Target, a blue (type 1) copper domain-containing protein: MSTGVLAGPSALPIRAATAASRPTTASAADGSEVGIRGFAFVPSMLTVSVGTTVTWTNRDEEPHTVTSANGDFSSPGLDTDEAFSRKFTAPGTYTYFCALHPHMTATIIVK

Starting minibinder: SKKLKKKYKKAAKLMIEVLEEFLKGNDMKKYLLENIGKFSEEEQEILRSMYENFVPKDDEQAELYANAFREFLQ

Predicted complex (target, then binder):
């Protein structure tokens, strides 16, 4: 409630604290980053808002890819410390895998 | 590493051939075993890991995997 006009002489500003539940709202790190380490995507299931850019960074010595199961996106081969980013603009469930290690799978859920 | 990535690219080229043999209706394991000896010990380990984790159930899946290897080589 950003509109804080009160009719009374005691003008208490409207506080965000009145909607005071503290959701466990993802920080940018929670909603925007996936590590590739130990032949796994971490986290293997990530939920983000429409408009979020997700960044994958490879921390293994081995190369990996981020390859969508339905062809929507594909990274180049990512060597150690290389990264791939994609902005997700449509709601949906996006399953992906590593082309070099197809059992390495994960999901981005966009709401 | 760049050295390891180069070995993965070499292995991926053979895996494309292996998957093409599957699509022809041929024995992909036999093809792999007939050709794996030309590779270094580390490359052979890479190839075994790719094959063991990578068994297509049908032609559609084999084509998906082969295209993914081709994309990696780009």
């Amino acid at each position: 409630m950003s509109t804080g006009v009160l009719a009374g002489p005691s003008a208490l500003p409207i506080r965000a604290a009145t909607a005071a539940s503290r959701p466990t709202t993802a920080s940018a790190a929670d909603g925007s980053e996936v590590g590739i380490r130990g032949f796994a995507f971490v986290p293997s299931m990530l939920t983000v808002s429409v408009g979020t850019t997700v960044t994958w960074t490879n921390r293994d010595e081995e190369p990996h890819t981020v390859t969508s199961a339905n062809g929507d996106f594909s990274s180049p081969g990512l060597d150690t410390d290389e990264a791939f980013s994609r902005k997700f603009t449509a709601p949906g469930t996006y399953t992906y895998f590593c082309a070099l290690h197809p059992h390495m799978t994960a999901t981005i859920i966009v709401k | 590493s760049k050295k390891l990535k180069k070995k993965y690219k070499k292995a991926a080229k053979l895996m494309i051939e292996v998957l093409e043999e599957f699509l022809k209706g041929n024995d992909m394991k036999k093809y792999l075993l007939e050709n794996i000896g030309k590779f270094s010990e580390e490359e052979q380990e890479i190839l075994r890991s790719m094959y063991e984790n990578f068994v297509p159930k049908d032609d559609e899946q084999a084509e998906l995997y082969a295209n993914a290897f081709r994309e990696f080589l780009q």

All structures and binding effects described here are computed predictions rather than measurements.

## Mutant 1: L4N

Q: What does L4N, in the binder's first helix, do to the starting design?

A: Predicted affinity falls. L4 rests against target E61 and E62, whereas asparagine only grazes these two and P63. Leucine probably covers the nonpolar stems of the glutamates better than a polar amide can. The starting design stays in place.

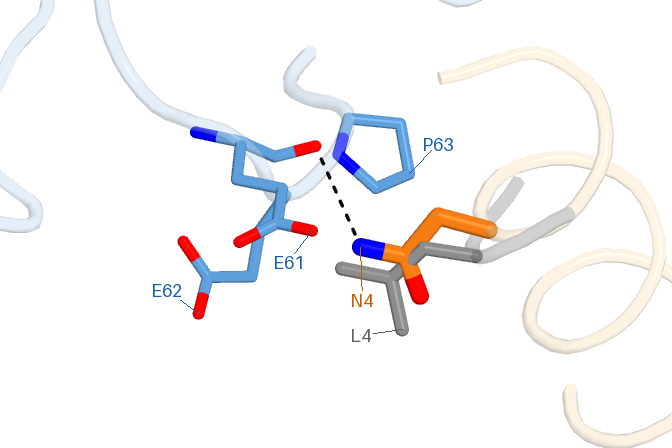
L4N beside target E61, E62 and P63, with the old side chain gray, the new one orange and target residues blue. The close-ups each come from a single predicted structure, whose polar contacts are dashed; only those that persist from model to model count as bonds in the text.

## Mutant 2: Y8A

Q: One helical turn further along, what follows from Y8A?

A: Predicted affinity is far lower. Y8 lies against target E62, P63, L100 and H101 and hydrogen-bonds to H101. With alanine, the binder cannot be placed reliably on the target, which suggests that the ring is an anchor a methyl group cannot replace.

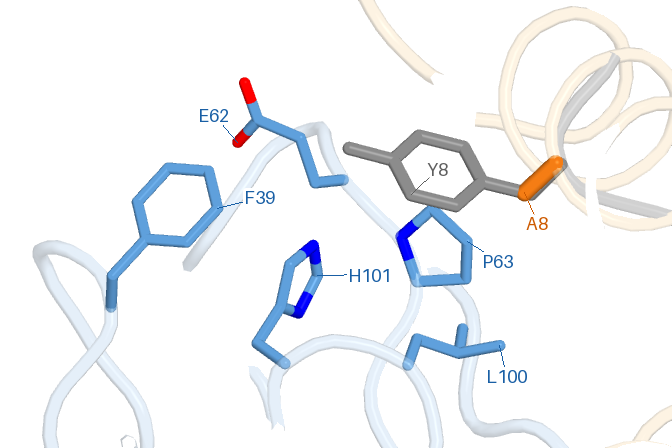
Y8A, laid onto the earlier design's pose, with target F39, E62, P63, L100 and H101.

## Mutant 3: Y8I+M50Y

Q: How does Y8I+M50Y, changing helices 1 and 3, compare with the start?

A: Predicted affinity falls steeply, and no dependable binding arrangement emerges. Isoleucine is hydrophobic but lacks the ring and hydroxyl of Y8, while M50, which only brushes target L100, becomes bulkier. Losing Y8 is a plausible cause, given Y8A, but M50Y may contribute.

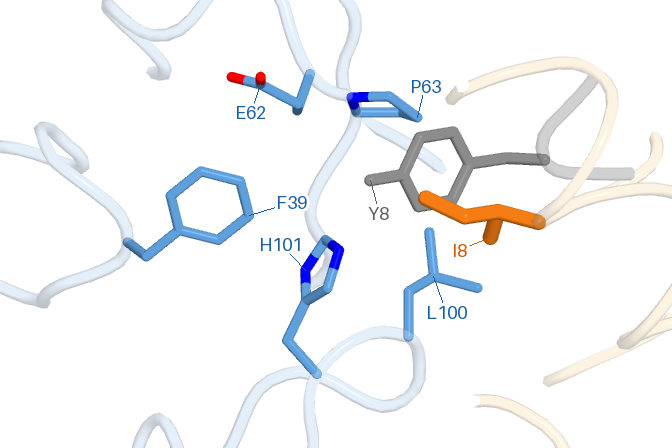
Y8I among target F39, E62, P63, L100 and H101.

## Mutant 4: N53Q

Q: N53Q lengthens a helix 3 side chain by one carbon. What is the effect?

A: The mutant has lower predicted affinity. N53 touches target H103 and makes a backbone hydrogen bond with it. Glutamine gives up both and lies against target P102, while binder F54 gains contact with target L100. The longer side chain seems to fit this loop less well.

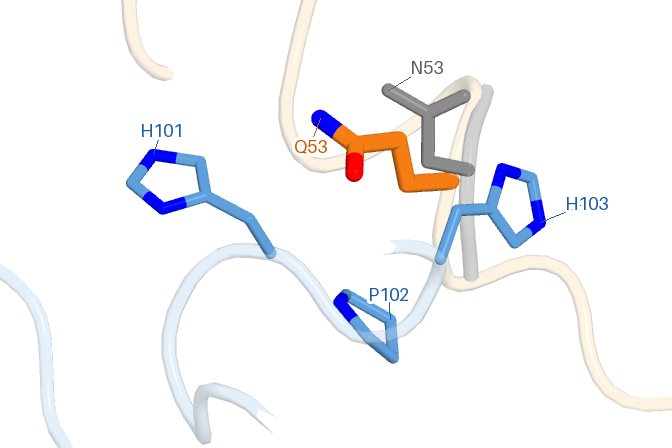
N53Q next to target H101, P102 and H103.

## Mutant 5: K2Q

Q: What happens when K2Q removes a positive charge at the start of helix 1?

A: Predicted affinity is about the same, and the substitution is not kept. The backbone hydrogen bond from K2 to target D79 fades to a glancing contact, and binder S1 loses its backbone bond with target E61. These bonds near the chain's end appear to count for little.

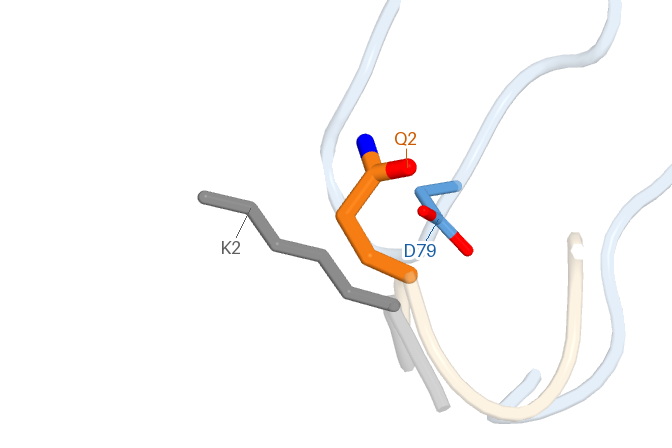
K2Q beside target D79.

## Mutant 6: S1H+Y8M

Q: How does the binder fare with S1H+Y8M, at its N-terminus and in helix 1?

A: Its predicted affinity is much lower, and its placement becomes uncertain. In the starting design, S1 bonds through its backbone to target E61 and D79. Flexible methionine may be a poor stand-in for the flat, hydrogen-bonding Y8, although the effect of S1H cannot be separated out.

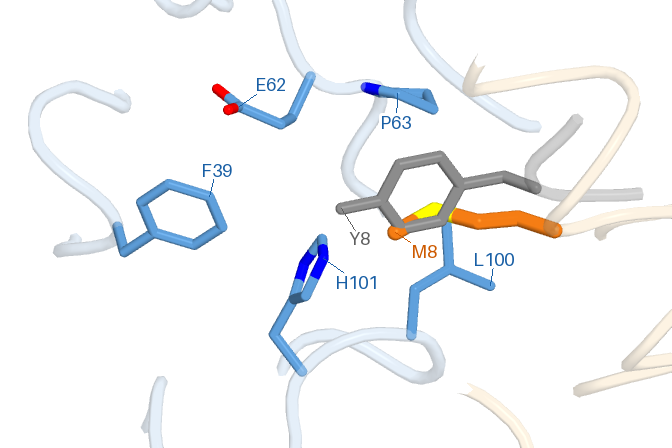
Y8M with target F39, E62, P63, L100 and H101.

## Mutant 7: F72W

Q: F72W enlarges an aromatic side chain in helix 4. How does predicted affinity respond?

A: It falls. F72 sits against target G77 and L100, and tryptophan keeps only L100. Binder K5 gains a salt bridge to target D79, but binder S1 and K2 lose their bonds to that residue and L4 leaves target E61. The larger ring may disturb how helix 1 sits.

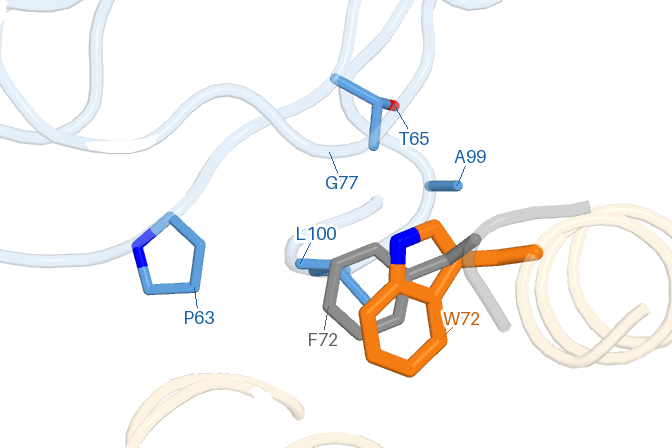
F72W among target P63, T65, G77, A99 and L100.

## Mutant 8: F72R

Q: What about F72R at the same position?

A: Predicted affinity falls sharply, with no trustworthy model of the complex. Charged arginine is presumably ill suited to the nonpolar surface that phenylalanine covers at target G77 and L100. The start remains the best design so far.

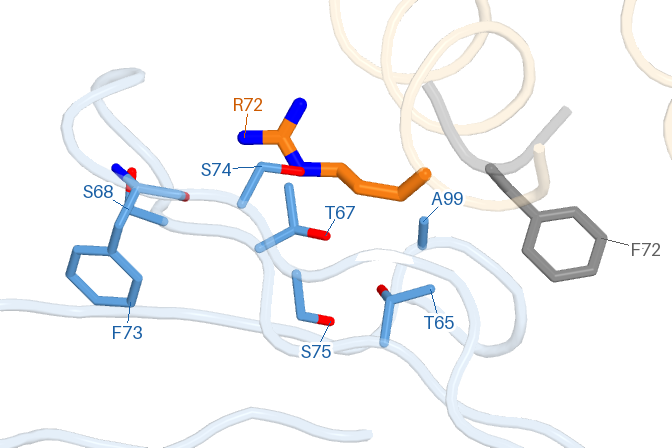
F72R, laid onto the earlier design's pose, near target T65, T67, S74 and A99.

## Mutant 9: F54A

Q: F54A removes a ring from the loop after helix 3. What results?

A: Predicted affinity is far higher, making this the best design so far. Alanine still touches target P102. Binder M50 now rests on target L100, K5 forms a salt bridge with target D79, and E52 makes a backbone hydrogen bond to target H103. Binder S1, K2 and L4 give up some contacts. The bulky ring may have kept helix 3 from settling against the target.

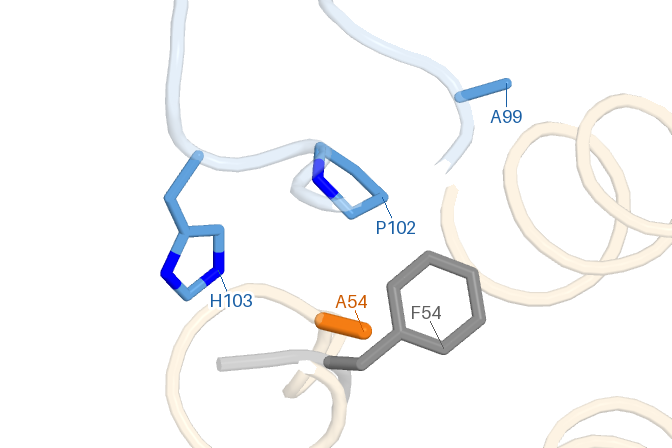
F54A beside target A99, P102 and H103.

## Mutant 10: S49D

Q: With F54A carried forward, what does S49D in helix 3 do?

A: It lowers predicted affinity. S49 only skims target F39 and H101, whereas aspartate hydrogen-bonds to H101, and binder L4 regains target E62. These added contacts do not explain the result, though partly burying a charge could cost more than the bond returns.

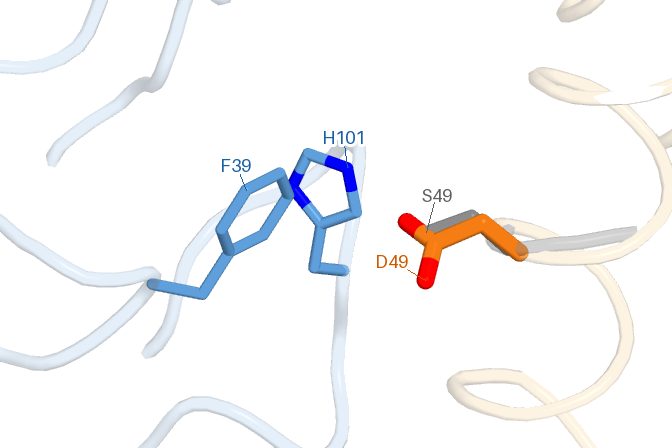
S49D near target F39 and H101.

## Mutant 11: N53S

Q: How does shortening a helix 3 side chain with N53S affect the F54A design?

A: Predicted affinity rises, and N53S+F54A becomes the best design so far. Serine keeps asparagine's contact with target H101 and its backbone-to-backbone bond with H103, and adds hydrogen bonds to the backbone of both. Taken with N53Q, this suggests that a short polar group best matches the spacing of this target loop.

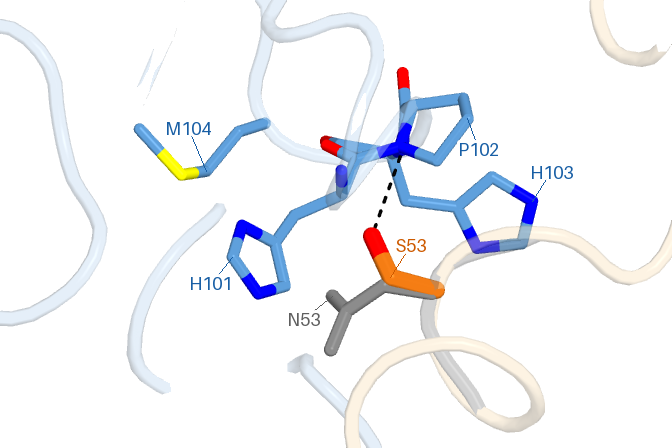
N53S, with the old binder laid onto the new pose, beside target H101, P102, H103 and M104.

## Mutant 12: L64W

Q: What comes of adding L64W, in helix 4, to N53S+F54A?

A: A large fall in predicted affinity. L64 leans on target F97; tryptophan also reaches target P102, and the binder shifts. Binder Y65 gains a hydrogen bond to target H103, but helix 1 loses contacts with target E61 and E62 and its salt bridge to D79. Making room for the ring seems to unseat that helix.

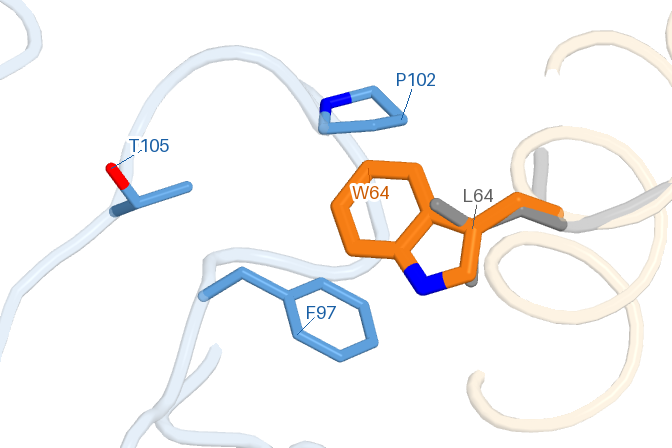
L64W, with the old binder laid onto the new pose, near target F97, P102 and T105.

## Mutant 13: L33F+Y65R

Q: Where does L33F+Y65R, in helices 2 and 4, stand against N53S+F54A?

A: Its predicted affinity is lower. Neither side chain at binder position 33 touches the target consistently. Y65 covers target P102 and H103, while arginine retains only P102. Binder E52 and S53 lose hydrogen bonds to that loop, though L4 and Y8 gain contacts. Tyrosine may support those bonds, but an indirect effect of L33F is also possible.

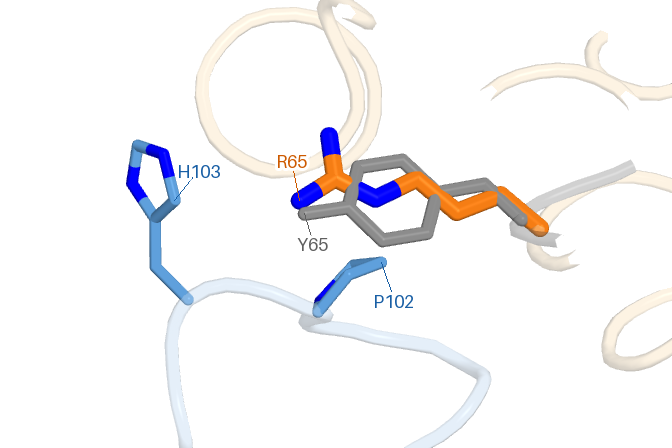
Y65R beside target P102 and H103.

## Mutant 14: S49L+E71N

Q: What does S49L+E71N, in helices 3 and 4, do to the same design?

A: Predicted affinity falls a long way. Leucine loses the light contact S49 has with target F39 and H101, and the hydrogen bond from E71 to target S74 dwindles to a faint touch. Asparagine may be too short to make that bond, but neither substitution is tested alone.

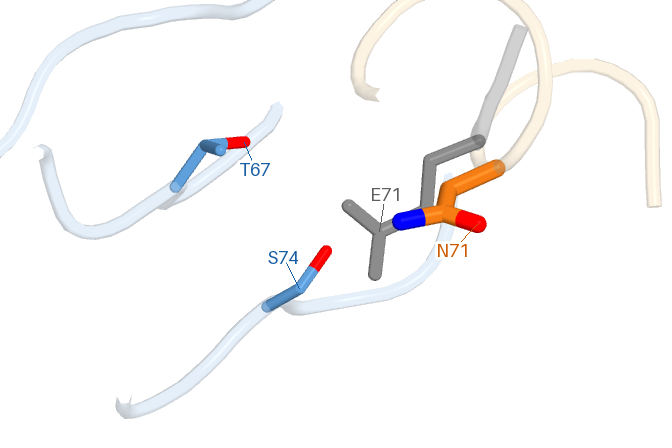
E71N near target T67 and S74.

## Mutant 15: K5M+F69L

Q: How does K5M+F69L, in helices 1 and 4, compare with the best design so far?

A: Predicted affinity is higher, and both substitutions are carried forward. Methionine trades lysine's hydrogen bond to target G77 and salt bridge with D79 for packing against P63, G77 and D79. L69 keeps target L100 but lets go of P102. Binder Y8 gains packing with target H101, and F72 with target T65, while binder E52, V55 and Y65 lose contacts with target H103. Better nonpolar fit may outweigh the lost bonds, though the credit cannot be divided between the substitutions.

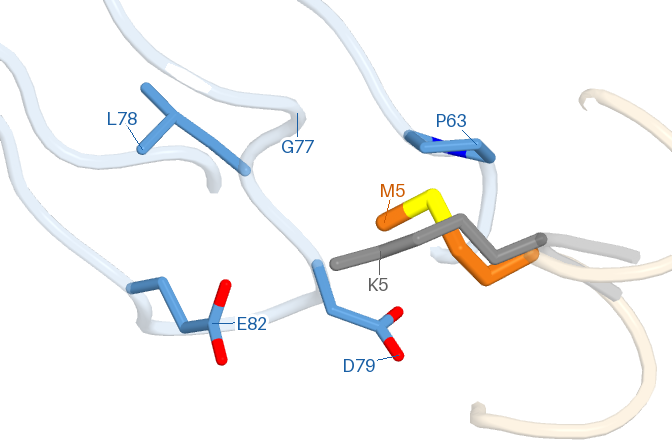
K5M among target P63, G77, L78, D79 and E82.

## Mutant 16: L64Y+L69S

Q: Starting from K5M+N53S+F54A+F69L, what is the effect of L64Y+L69S in helix 4?

A: Predicted affinity falls. Tyrosine leaves target F97 to lie against target A69 and hydrogen-bond to the backbone of A69 and N70. Binder S69 loses leucine's contact with target L100 and scarcely reaches A99. The new polar bonds apparently do not repay the hydrophobic contacts lost.

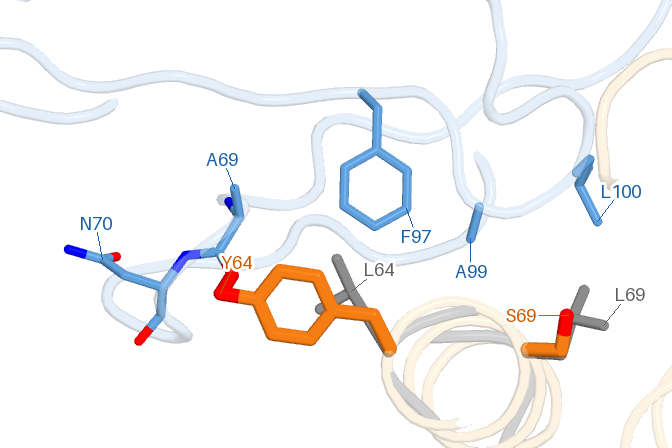
L64Y+L69S with target A69, N70, F97, A99 and L100.

## Mutant 17: M50I+L64F

Q: How does that same parent respond to M50I+L64F, in helices 3 and 4?

A: With lower predicted affinity. Phenylalanine keeps target F97 and adds A69, but isoleucine hardly reaches target L100, where M50 rests. Binder Y8 loses its packing with target H101, and S53 loses hydrogen bonds to target H101 and H103. Either the branched isoleucine or the larger ring could be loosening the fit around this loop.

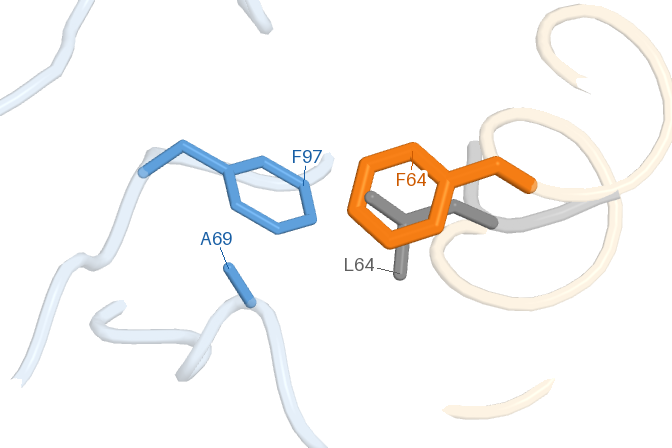
L64F beside target A69 and F97.

## What the target wants

The best design overall is K5M+N53S+F54A+F69L, with far higher predicted affinity than the start.

Its sequence: SKKLMKKYKKAAKLMIEVLEEFLKGNDMKKYLLENIGKFSEEEQEILRSMYESAVPKDDEQAELYANALREFLQ

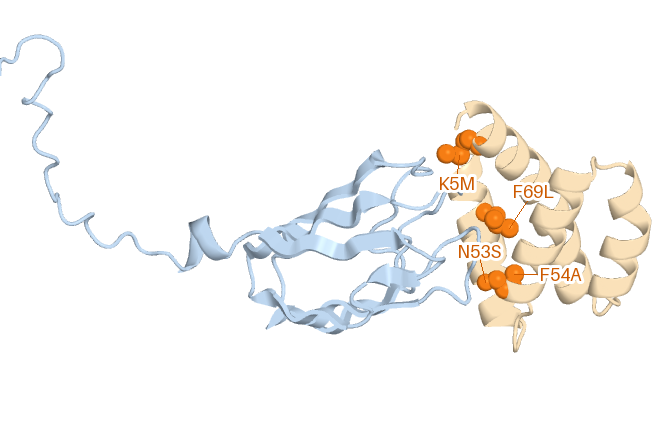
The whole final complex, with the target pale blue, the binder pale orange and side chains that differ from the start as orange spheres.

The predictions favor a binder that fits closely around the target loop from L100 to H103. Binder Y8 and F72 appear to be the aromatic anchors, joined at target L100 by hydrophobic M50 and L69. Small residues suit the rest of that loop: serine at binder position 53 to hydrogen-bond with the target backbone, and alanine at 54 against target P102.

Around this core, the predictions favor leucine at binder positions 4 and 64. On the less direct evidence of paired substitutions, they also favor M5 along target P63, G77 and D79, Y65 over target P102, and E71 within reach of target S74. They argue against replacing Y8, adding bulk or charge at binder position 72, lengthening 53, placing aspartate at 49, and having an aromatic ring at 54 or 64.